Designing a minibinder against Thermoprotei archaemetzincin

The target was archaemetzincin, a zinc metalloprotease from Thermoprotei. Its site consisted of an exposed strand edge, with helices and loops on either side.

Target sequence: MIFEVLPIELRTHSLVEVVKNLLVDVFEASVVVLPYVHAPQEFENVYRRQYDGLKLLNWSSRLRTTSTSILVGVADLDAYVPGLNFIFGIADPKEGVALVFLKRLRDSNELVGTKYVSRIKKEVLHEVGHVLGLRHCSNRRCVMAFSNSIYDTDFKEFKYCYKCYDLLIRLGYRVHRTYMLEQ

Starting 71-residue binder: ERKIYIHGGQFKSKKLAKLYILLALKNNDDDDDFDPDDDDDLEAAVENGYIVVTEEEFEEAAALEEEEEEQ

Predicted structure:
């Protein structure tokens, strides 16, 4: 299994390394960090001050260097799709692309990086879970649980519940046991 | 068929939430007992934020959003 990590508008090298190390640890995967990129300005809705998430998804899929890798885009920007006020992430299993948007994971009152880093890990595992074939999960502690707000993201853990974990194993993926929720 | 998963915050309206949830049920082949005319089922589904759509289905959501802005 090969991941390609793409930093989009993301200058913080330590956060890129967090995502790389997470994917290595969880999936026992090979991970390549791609060169930093700017998001195309034409995808920003200047009235909303947000990027079109679908346009970013389609654009980033063309940056993947092999057809067998999974692209994990880590974007330090705010994004939306029609009908939603914002999004945390978007995934395309067919094209093998997961995008995570960091701006809404950052709390203006948060001075401790560990909470922010934990949220990034949860979102990465959530979107990658979709690319690997997982659906949204009704177990609210599972990383595959859907979040409408940052509070919902803080409640869940960066682990898969037993059902989601077992499905990944049955699909033929390696997942380290420490990333399975107990019971 | 290309299905796109969205991890979103806050639906813009209940009508848009209903549209997205019905599309997600259709696209996942979900046998869930969801009743779109039951207000309790809709509120539970909105809280869970279940979104799976095709690219064409974003156009439906965009059209509904535009209609709501015009009233």
């Amino acid at each position: 299994m090969i991941f390609e990590v793409l930093p989009i508008e993301l200058r913080t090298h330590s956060l890129v390394e967090v995502v790389k190390n997470l994917l290595v640890d969880v999936f026992e995967a090979s991970v390549v960090v791609l060169p930093y990129v700017h998001a195309p300005q034409e995808f920003e809705n200047v009235y909303r001050r947000q990027y079109d998430g679908l346009k970013l998804l389609n654009w980033s899929s063309r940056l993947r260097t092999t057809s067998t890798s999974i692209l994990v885009g880590v974007a330090d920007l705010d994004a939306y799709v029609p009908g939603l006020n914002f999004i945390f992430g978007i995934a395309d299993p067919k094209e093998g692309v997961a995008l995570v948007f960091l701006k809404r994971l950052r709390d203006s009152n948060e001075l401790v990086g560990t909470k922010y880093v934990s949220r990034i890990k949860k979102e990465v595992l959530h979107e990658v879970g979709h690319v690997l074939g997982l659906r949204h999960c009704s177990n609210r502690r599972c990383v595959m649980a859907f979040s409408n707000s940052i509070y919902d993201t803080d409640f869940k853990e960066f682990k898969y519940c037993y059902k989601c974990y077992d499905l990944l194993i049955r699909l033929g993926y390696r997942v380290h046991r420490t990333y399975m929720l107990e019971q | 068929e290309r299905k796109i998963y969205i991890h979103g915050g806050q639906f813009k309206s209940k009508k848009l939430a209903k549209l997205y949830i019905l599309l997600a049920l259709k696209n996942n082949d979900d046998d869930d007992d969801f009743d779109p005319d039951d207000d309790d089922d809709l509120e539970a589904a909105v809280e869970n934020g279940y979104i799976v759509v095709t690219e064409e289905e974003f156009e439906e959501a965009a059209a509904l959003e535009e209609e709501e802005e015009e009233q």

Binder residues 5 to 7 paired with the target strand from F88 to A91, and the following binder loop ran along target G83 to F86. The binder's third helix lay against target L54, V81 and P82. All structures and binding outcomes here were predicted from a model of the interface, not measured. Each round made substitutions in the parent sequence, meaning the best binder up to that point.

1. With F to L at position 11 and E to N at position 47, predicted affinity came out far behind the parent sequence. The smaller loop residue L11 still rested on target L84, while N47, in the second helix, gave up a salt bridge to target R140 and a backbone hydrogen bond to target N148. Either the missing ring or those lost bonds could have been responsible.

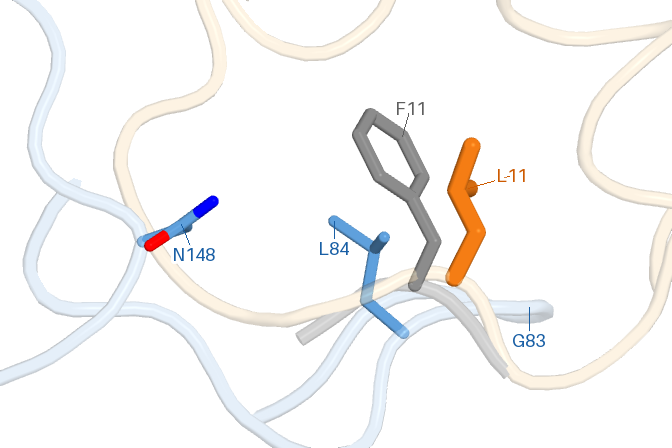
F to L at position 11 near target G83, L84 and N148, with the old side chain gray, the new one orange and target residues blue. Only one of the repeated predictions is pictured each time, with dashes for its possible hydrogen bonds; the text counts only contacts that most of the models share.

2. What R to H at position 2 and E to V at position 65 produced was much weaker predicted binding. Binder R2 had formed a salt bridge with target D92, and E65, in the third helix, another with target R48. The variant could not be placed reliably, perhaps because neither replacement offered the matching charge.

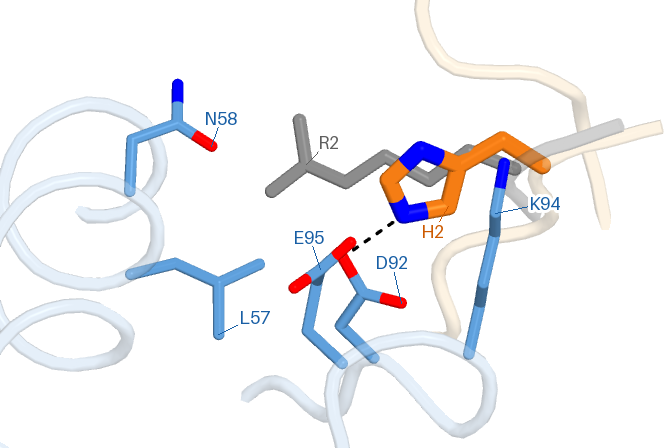
R to H at position 2, with target N58, D92 and K94.

3. For R to A at position 2 and N to H at position 48, the prediction was that binding worsened. A2 still touched target K94 but lost the salt bridge to D92 and the hydrogen bond to N58. Binder H48 settled against target F146, which apparently did not make up for the arginine's polar contacts.

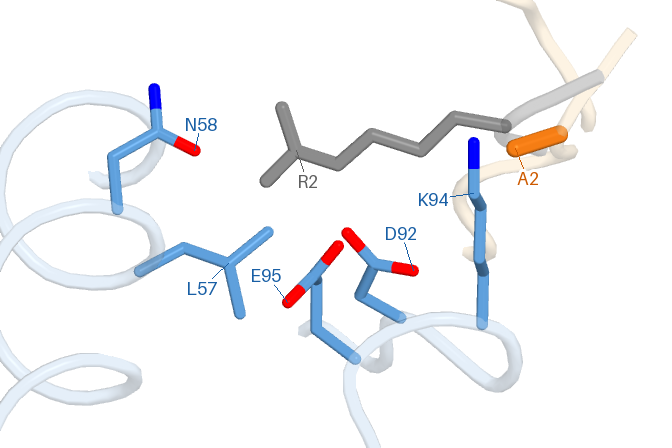
R to A at position 2, with target N58, D92 and K94.

4. The variant with I to R at position 4 and Y to F at position 20 fell far behind in computed affinity. It had no dependable pose. In the parent sequence, I4 lay on target L57 and I90, a greasy patch likely to resist a charge. Phenylalanine also lacked the hydroxyl with which binder Y20 could bond to the backbone of target P82.

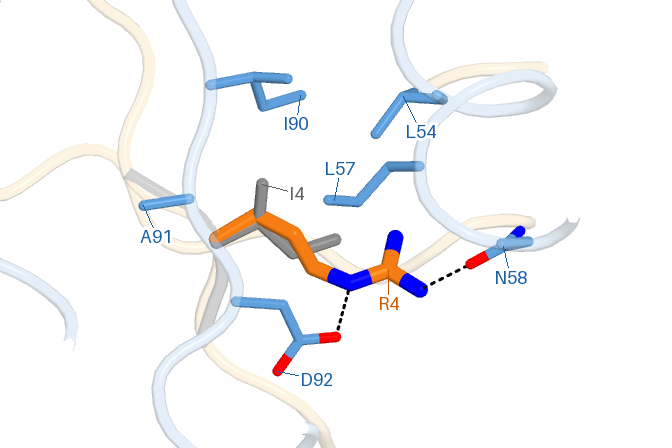
I to R at position 4, with target L54, L57 and I90.

5. Substituting I to W at position 6 and F to V at position 11 produced much weaker modelled binding. The binder's position became uncertain. Its strand residue I6 had fitted among target V81, I87 and I90, where tryptophan was probably too bulky, and valine offered less surface than F11 for covering target L84.

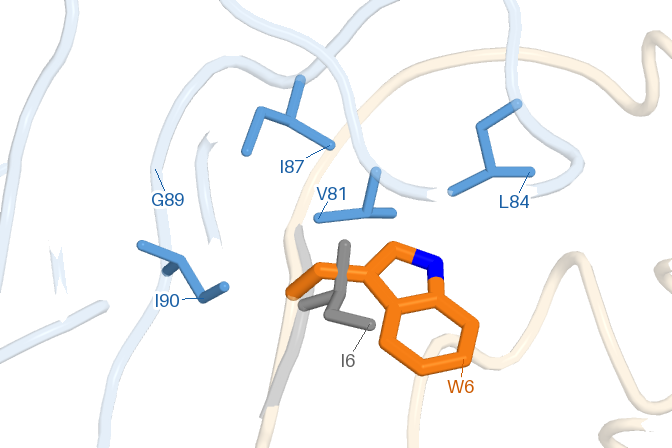
I to W at position 6, with target V81, I87 and I90.

6. After E to Y at position 1 and G to Y at position 8, predicted binding worsened. Position 1 held no stable contact either way. Y8 reached target L84, F146 and N148, but binder H7 came off target H126 and binder I51 off L84. A large ring in place of glycine may have crowded its neighbours.

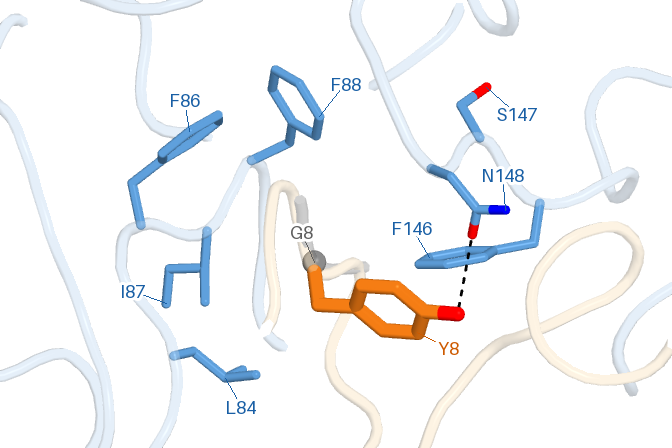
G to Y at position 8, with target L84, F146 and N148.

7. With G to R at position 9 and K to E at position 12, expected affinity came out far behind the parent sequence. These loop positions had made backbone hydrogen bonds to target F86 and G83, respectively. No trustworthy complex emerged, so it remained a guess that the loop needed glycine's small size and flexibility.

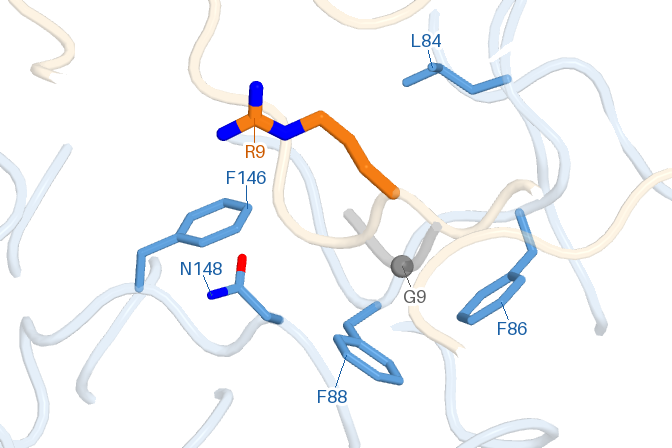
G to R at position 9, with target L84, F86 and F88.

8. What V to H at position 46 and E to R at position 47 produced was essentially unaltered predicted binding. Both positions lost their backbone hydrogen bonds to target N148, and the salt bridge to target R140 disappeared, while binder Q10 gained a backbone bond to target N85. The bridge thus looked dispensable, shifting suspicion for round 1 toward position 11. Neither substitution was kept.

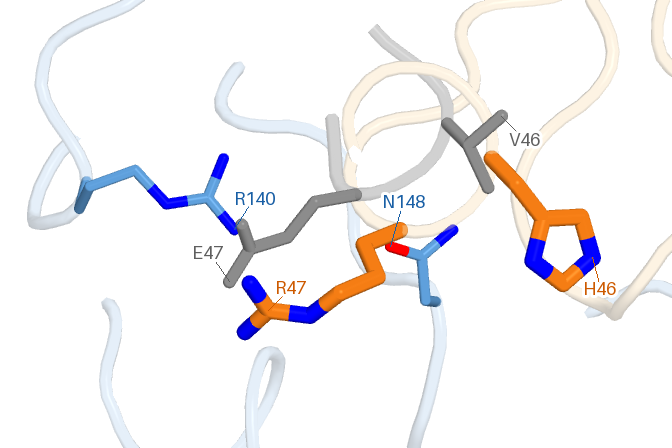
E to R at position 47 and V to H at position 46, with target R140 and N148.

9. For Q to K at position 10 and V to E at position 46, computed binding held about level. K10 lost glutamine's packing against target N85 and F86 but kept the backbone pairing with N85, suggesting that the main chain mattered most here. E46 only grazed target N148. The parent sequence stayed as it was.

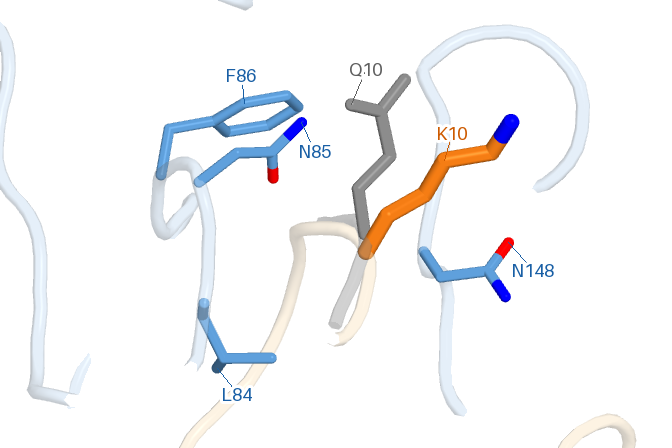
Q to K at position 10, with target N85 and F86.

10. The variant with I to V at position 4 and E to A at position 65 trailed far behind in predicted affinity. It found no convincing placement. Valine shortened the side chain facing target L57 and I90, and alanine removed the charge facing target R48. The latter was chemically the larger change, but their effects could not be separated.

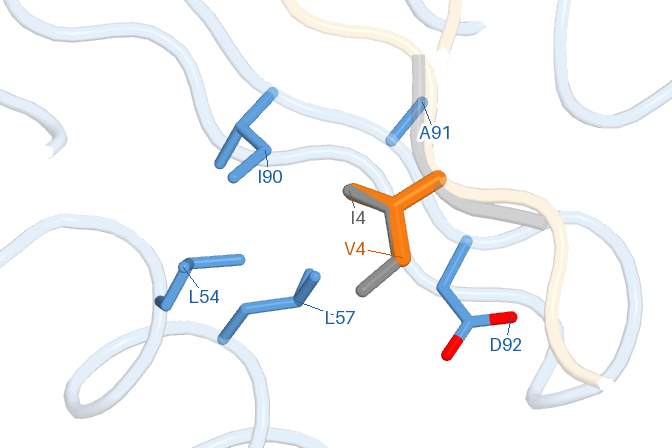
I to V at position 4, with target L54, L57 and I90.

11. Substituting N to A at position 48 and A to I at position 61 left modelled binding about the same. A48, like the asparagine, only brushed target F146. Binder I61 and F58 gained packing on target P82, but contacts slipped between binder I6, Y50 and I51 and target I87, H136 and L84, respectively. Gains and losses may have cancelled, and the pair was not carried forward.

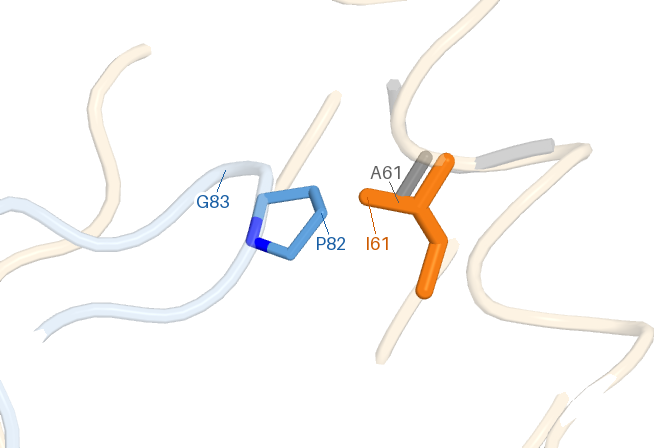
A to I at position 61, with target P82 and G83.

12. After K to R at position 12 and I to L at position 51, predicted binding worsened sharply. R12 kept its backbone bond to target G83 and spread onto L84 and N85, but its positive charge lay near target R48. L51 retained target F146 and lost L84, and binder I6 came off target I87. Repulsion and looser packing were both plausible contributors.

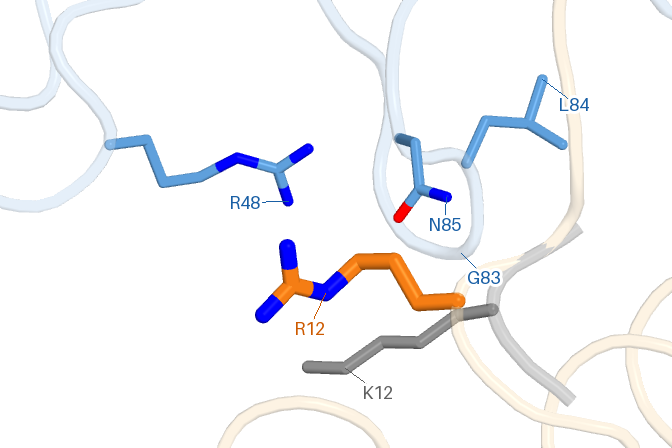
K to R at position 12, with target R48, G83, L84 and N85.

13. With E to W at position 1 and E to R at position 65, computed affinity came out far behind the parent sequence. There was no reliable pose to inspect. Binder E1 had lacked a steady partner, whereas R65 would have set a positive charge against target R48. Together with rounds 2 and 10, this suggested that the acid at position 65 mattered.

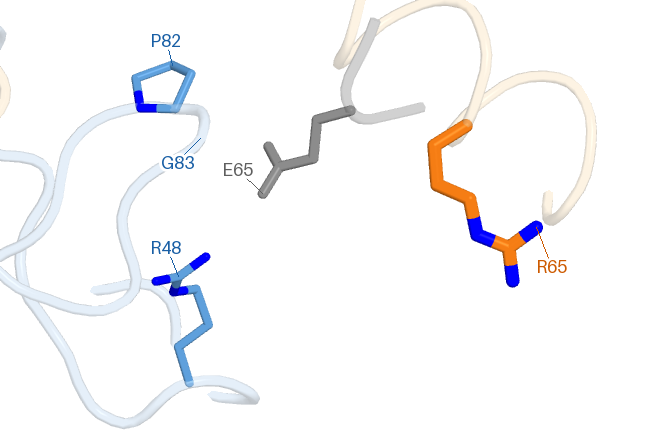
E to R at position 65, with the variant laid onto the parent sequence's pose beside target R48, P82 and G83.

14. What I to Q at position 6 and A to T at position 61 produced was much weaker predicted binding. The complex was again poorly defined. Binder A61 had scarcely reached target P82, so the likelier problem was a polar amide among target V81, I87 and I90. As in round 5, that pocket seemed to prefer a compact hydrophobic group.

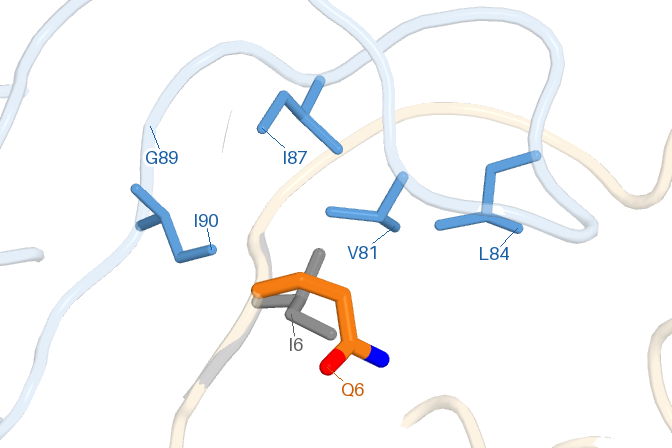
I to Q at position 6, with target V81, I87 and I90.

15. For G to D at position 8 and F to Y at position 11, modelled binding worsened. Y11 stayed on target L84, while D8 pressed against target L84 and F146, and binder H7 lost its contact with F146. Nonpolar surroundings suit a carboxylate poorly, and as in round 6, a side chain at position 8 may have disturbed H7.

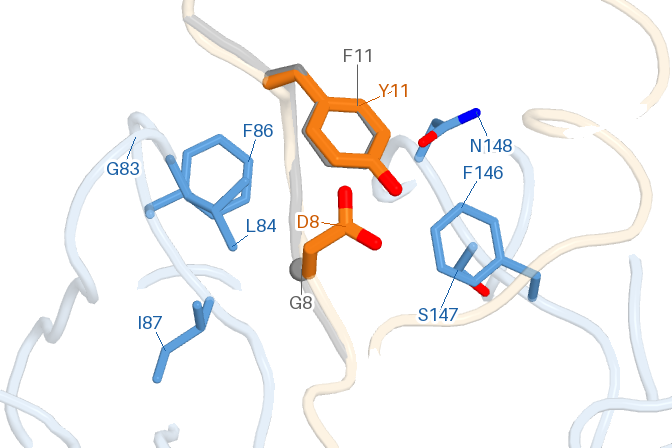
G to D at position 8 and F to Y at position 11, with target L84, F86 and F146.

16. With Y to W at position 5 and V to I at position 46, predicted affinity came out ahead of the parent sequence. W5 preserved the strand pairing with target A91 and the packing on P93 and H130, and its larger ring also reached target R135 and H136. I46 lost the backbone bond to target N148 and made only glancing contact. Tryptophan was therefore the likelier source of the gain, though it was not tested alone. Both substitutions entered the parent sequence.

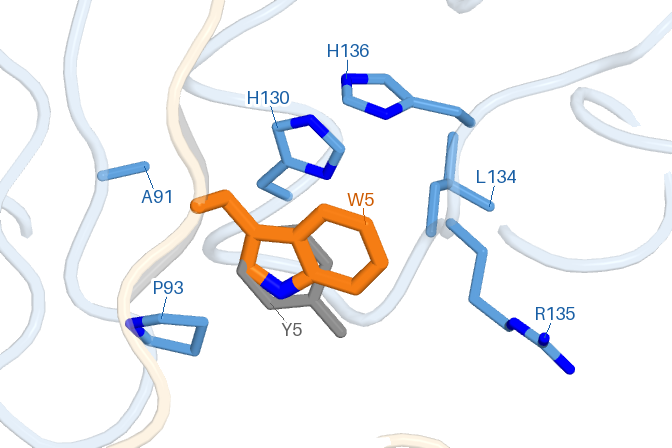
Y to W at position 5, with target P93, H130, R135 and H136.

17. What K to L at position 3 and I to R at position 51 produced was tighter predicted binding than the new parent sequence. L3, like the lysine, only skimmed target A91 to P93, and R51 kept target F146 but lost L84. Binder Q10 and E47 picked up backbone bonds to target N85 and N148, respectively. Meanwhile binder I6 came off target I90, and binder H7 and G9 lost hydrogen bonds to target S147 and F86. These mixed changes did not explain the gain. Both substitutions were kept.

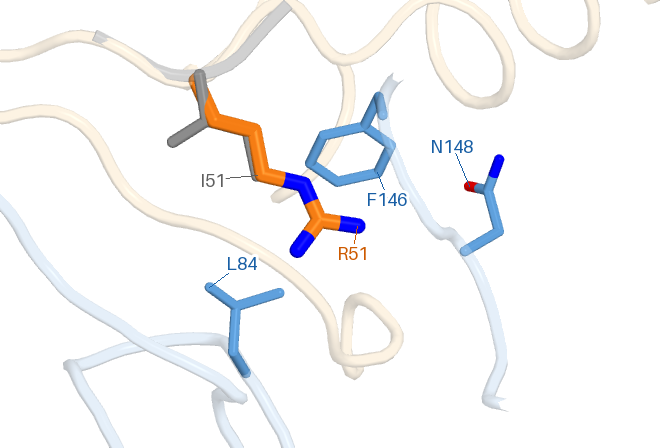
I to R at position 51, with target L84, F146 and N148.

The best design came from round 17 and was predicted to bind far better than the starting binder, with a confidently modelled interface. It carried K to L at position 3, Y to W at position 5, V to I at position 46 and I to R at position 51.

Final sequence: ERLIWIHGGQFKSKKLAKLYILLALKNNDDDDDFDPDDDDDLEAAIENGYRVVTEEEFEEAAALEEEEEEQ

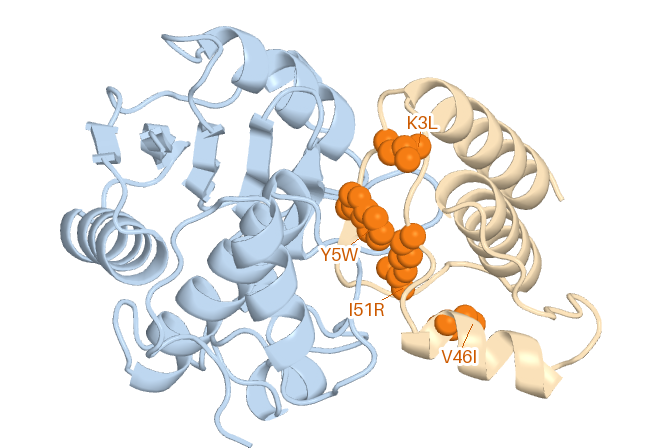
The whole final complex, with the target pale blue, the binder pale orange and the side chains that differ from the start as orange spheres.

The predictions favored a binder built around a short strand paired with target F88 to A91. That strand did best with a broad aromatic at position 5, reaching target P93, H130, R135 and H136, and a compact hydrophobe at position 6, beside target V81 and I87. Binder H7, never varied, hydrogen bonded to target E123. Around this core, the favored binder residues were I4 against target L57 and I90, F11 on target L84, and the complementary charges R2 and E65 facing target D92 and R48.

Binder positions 10 and 46 to 48 looked more forgiving, and position 51 accepted arginine against target F146. The predictions argued against adding side chains at binder G8 or G9, putting bulk or polarity at position 6, or replacing R2, I4, F11, K12 or E65. Because every round paired its substitutions, each of these single-position preferences remained an inference.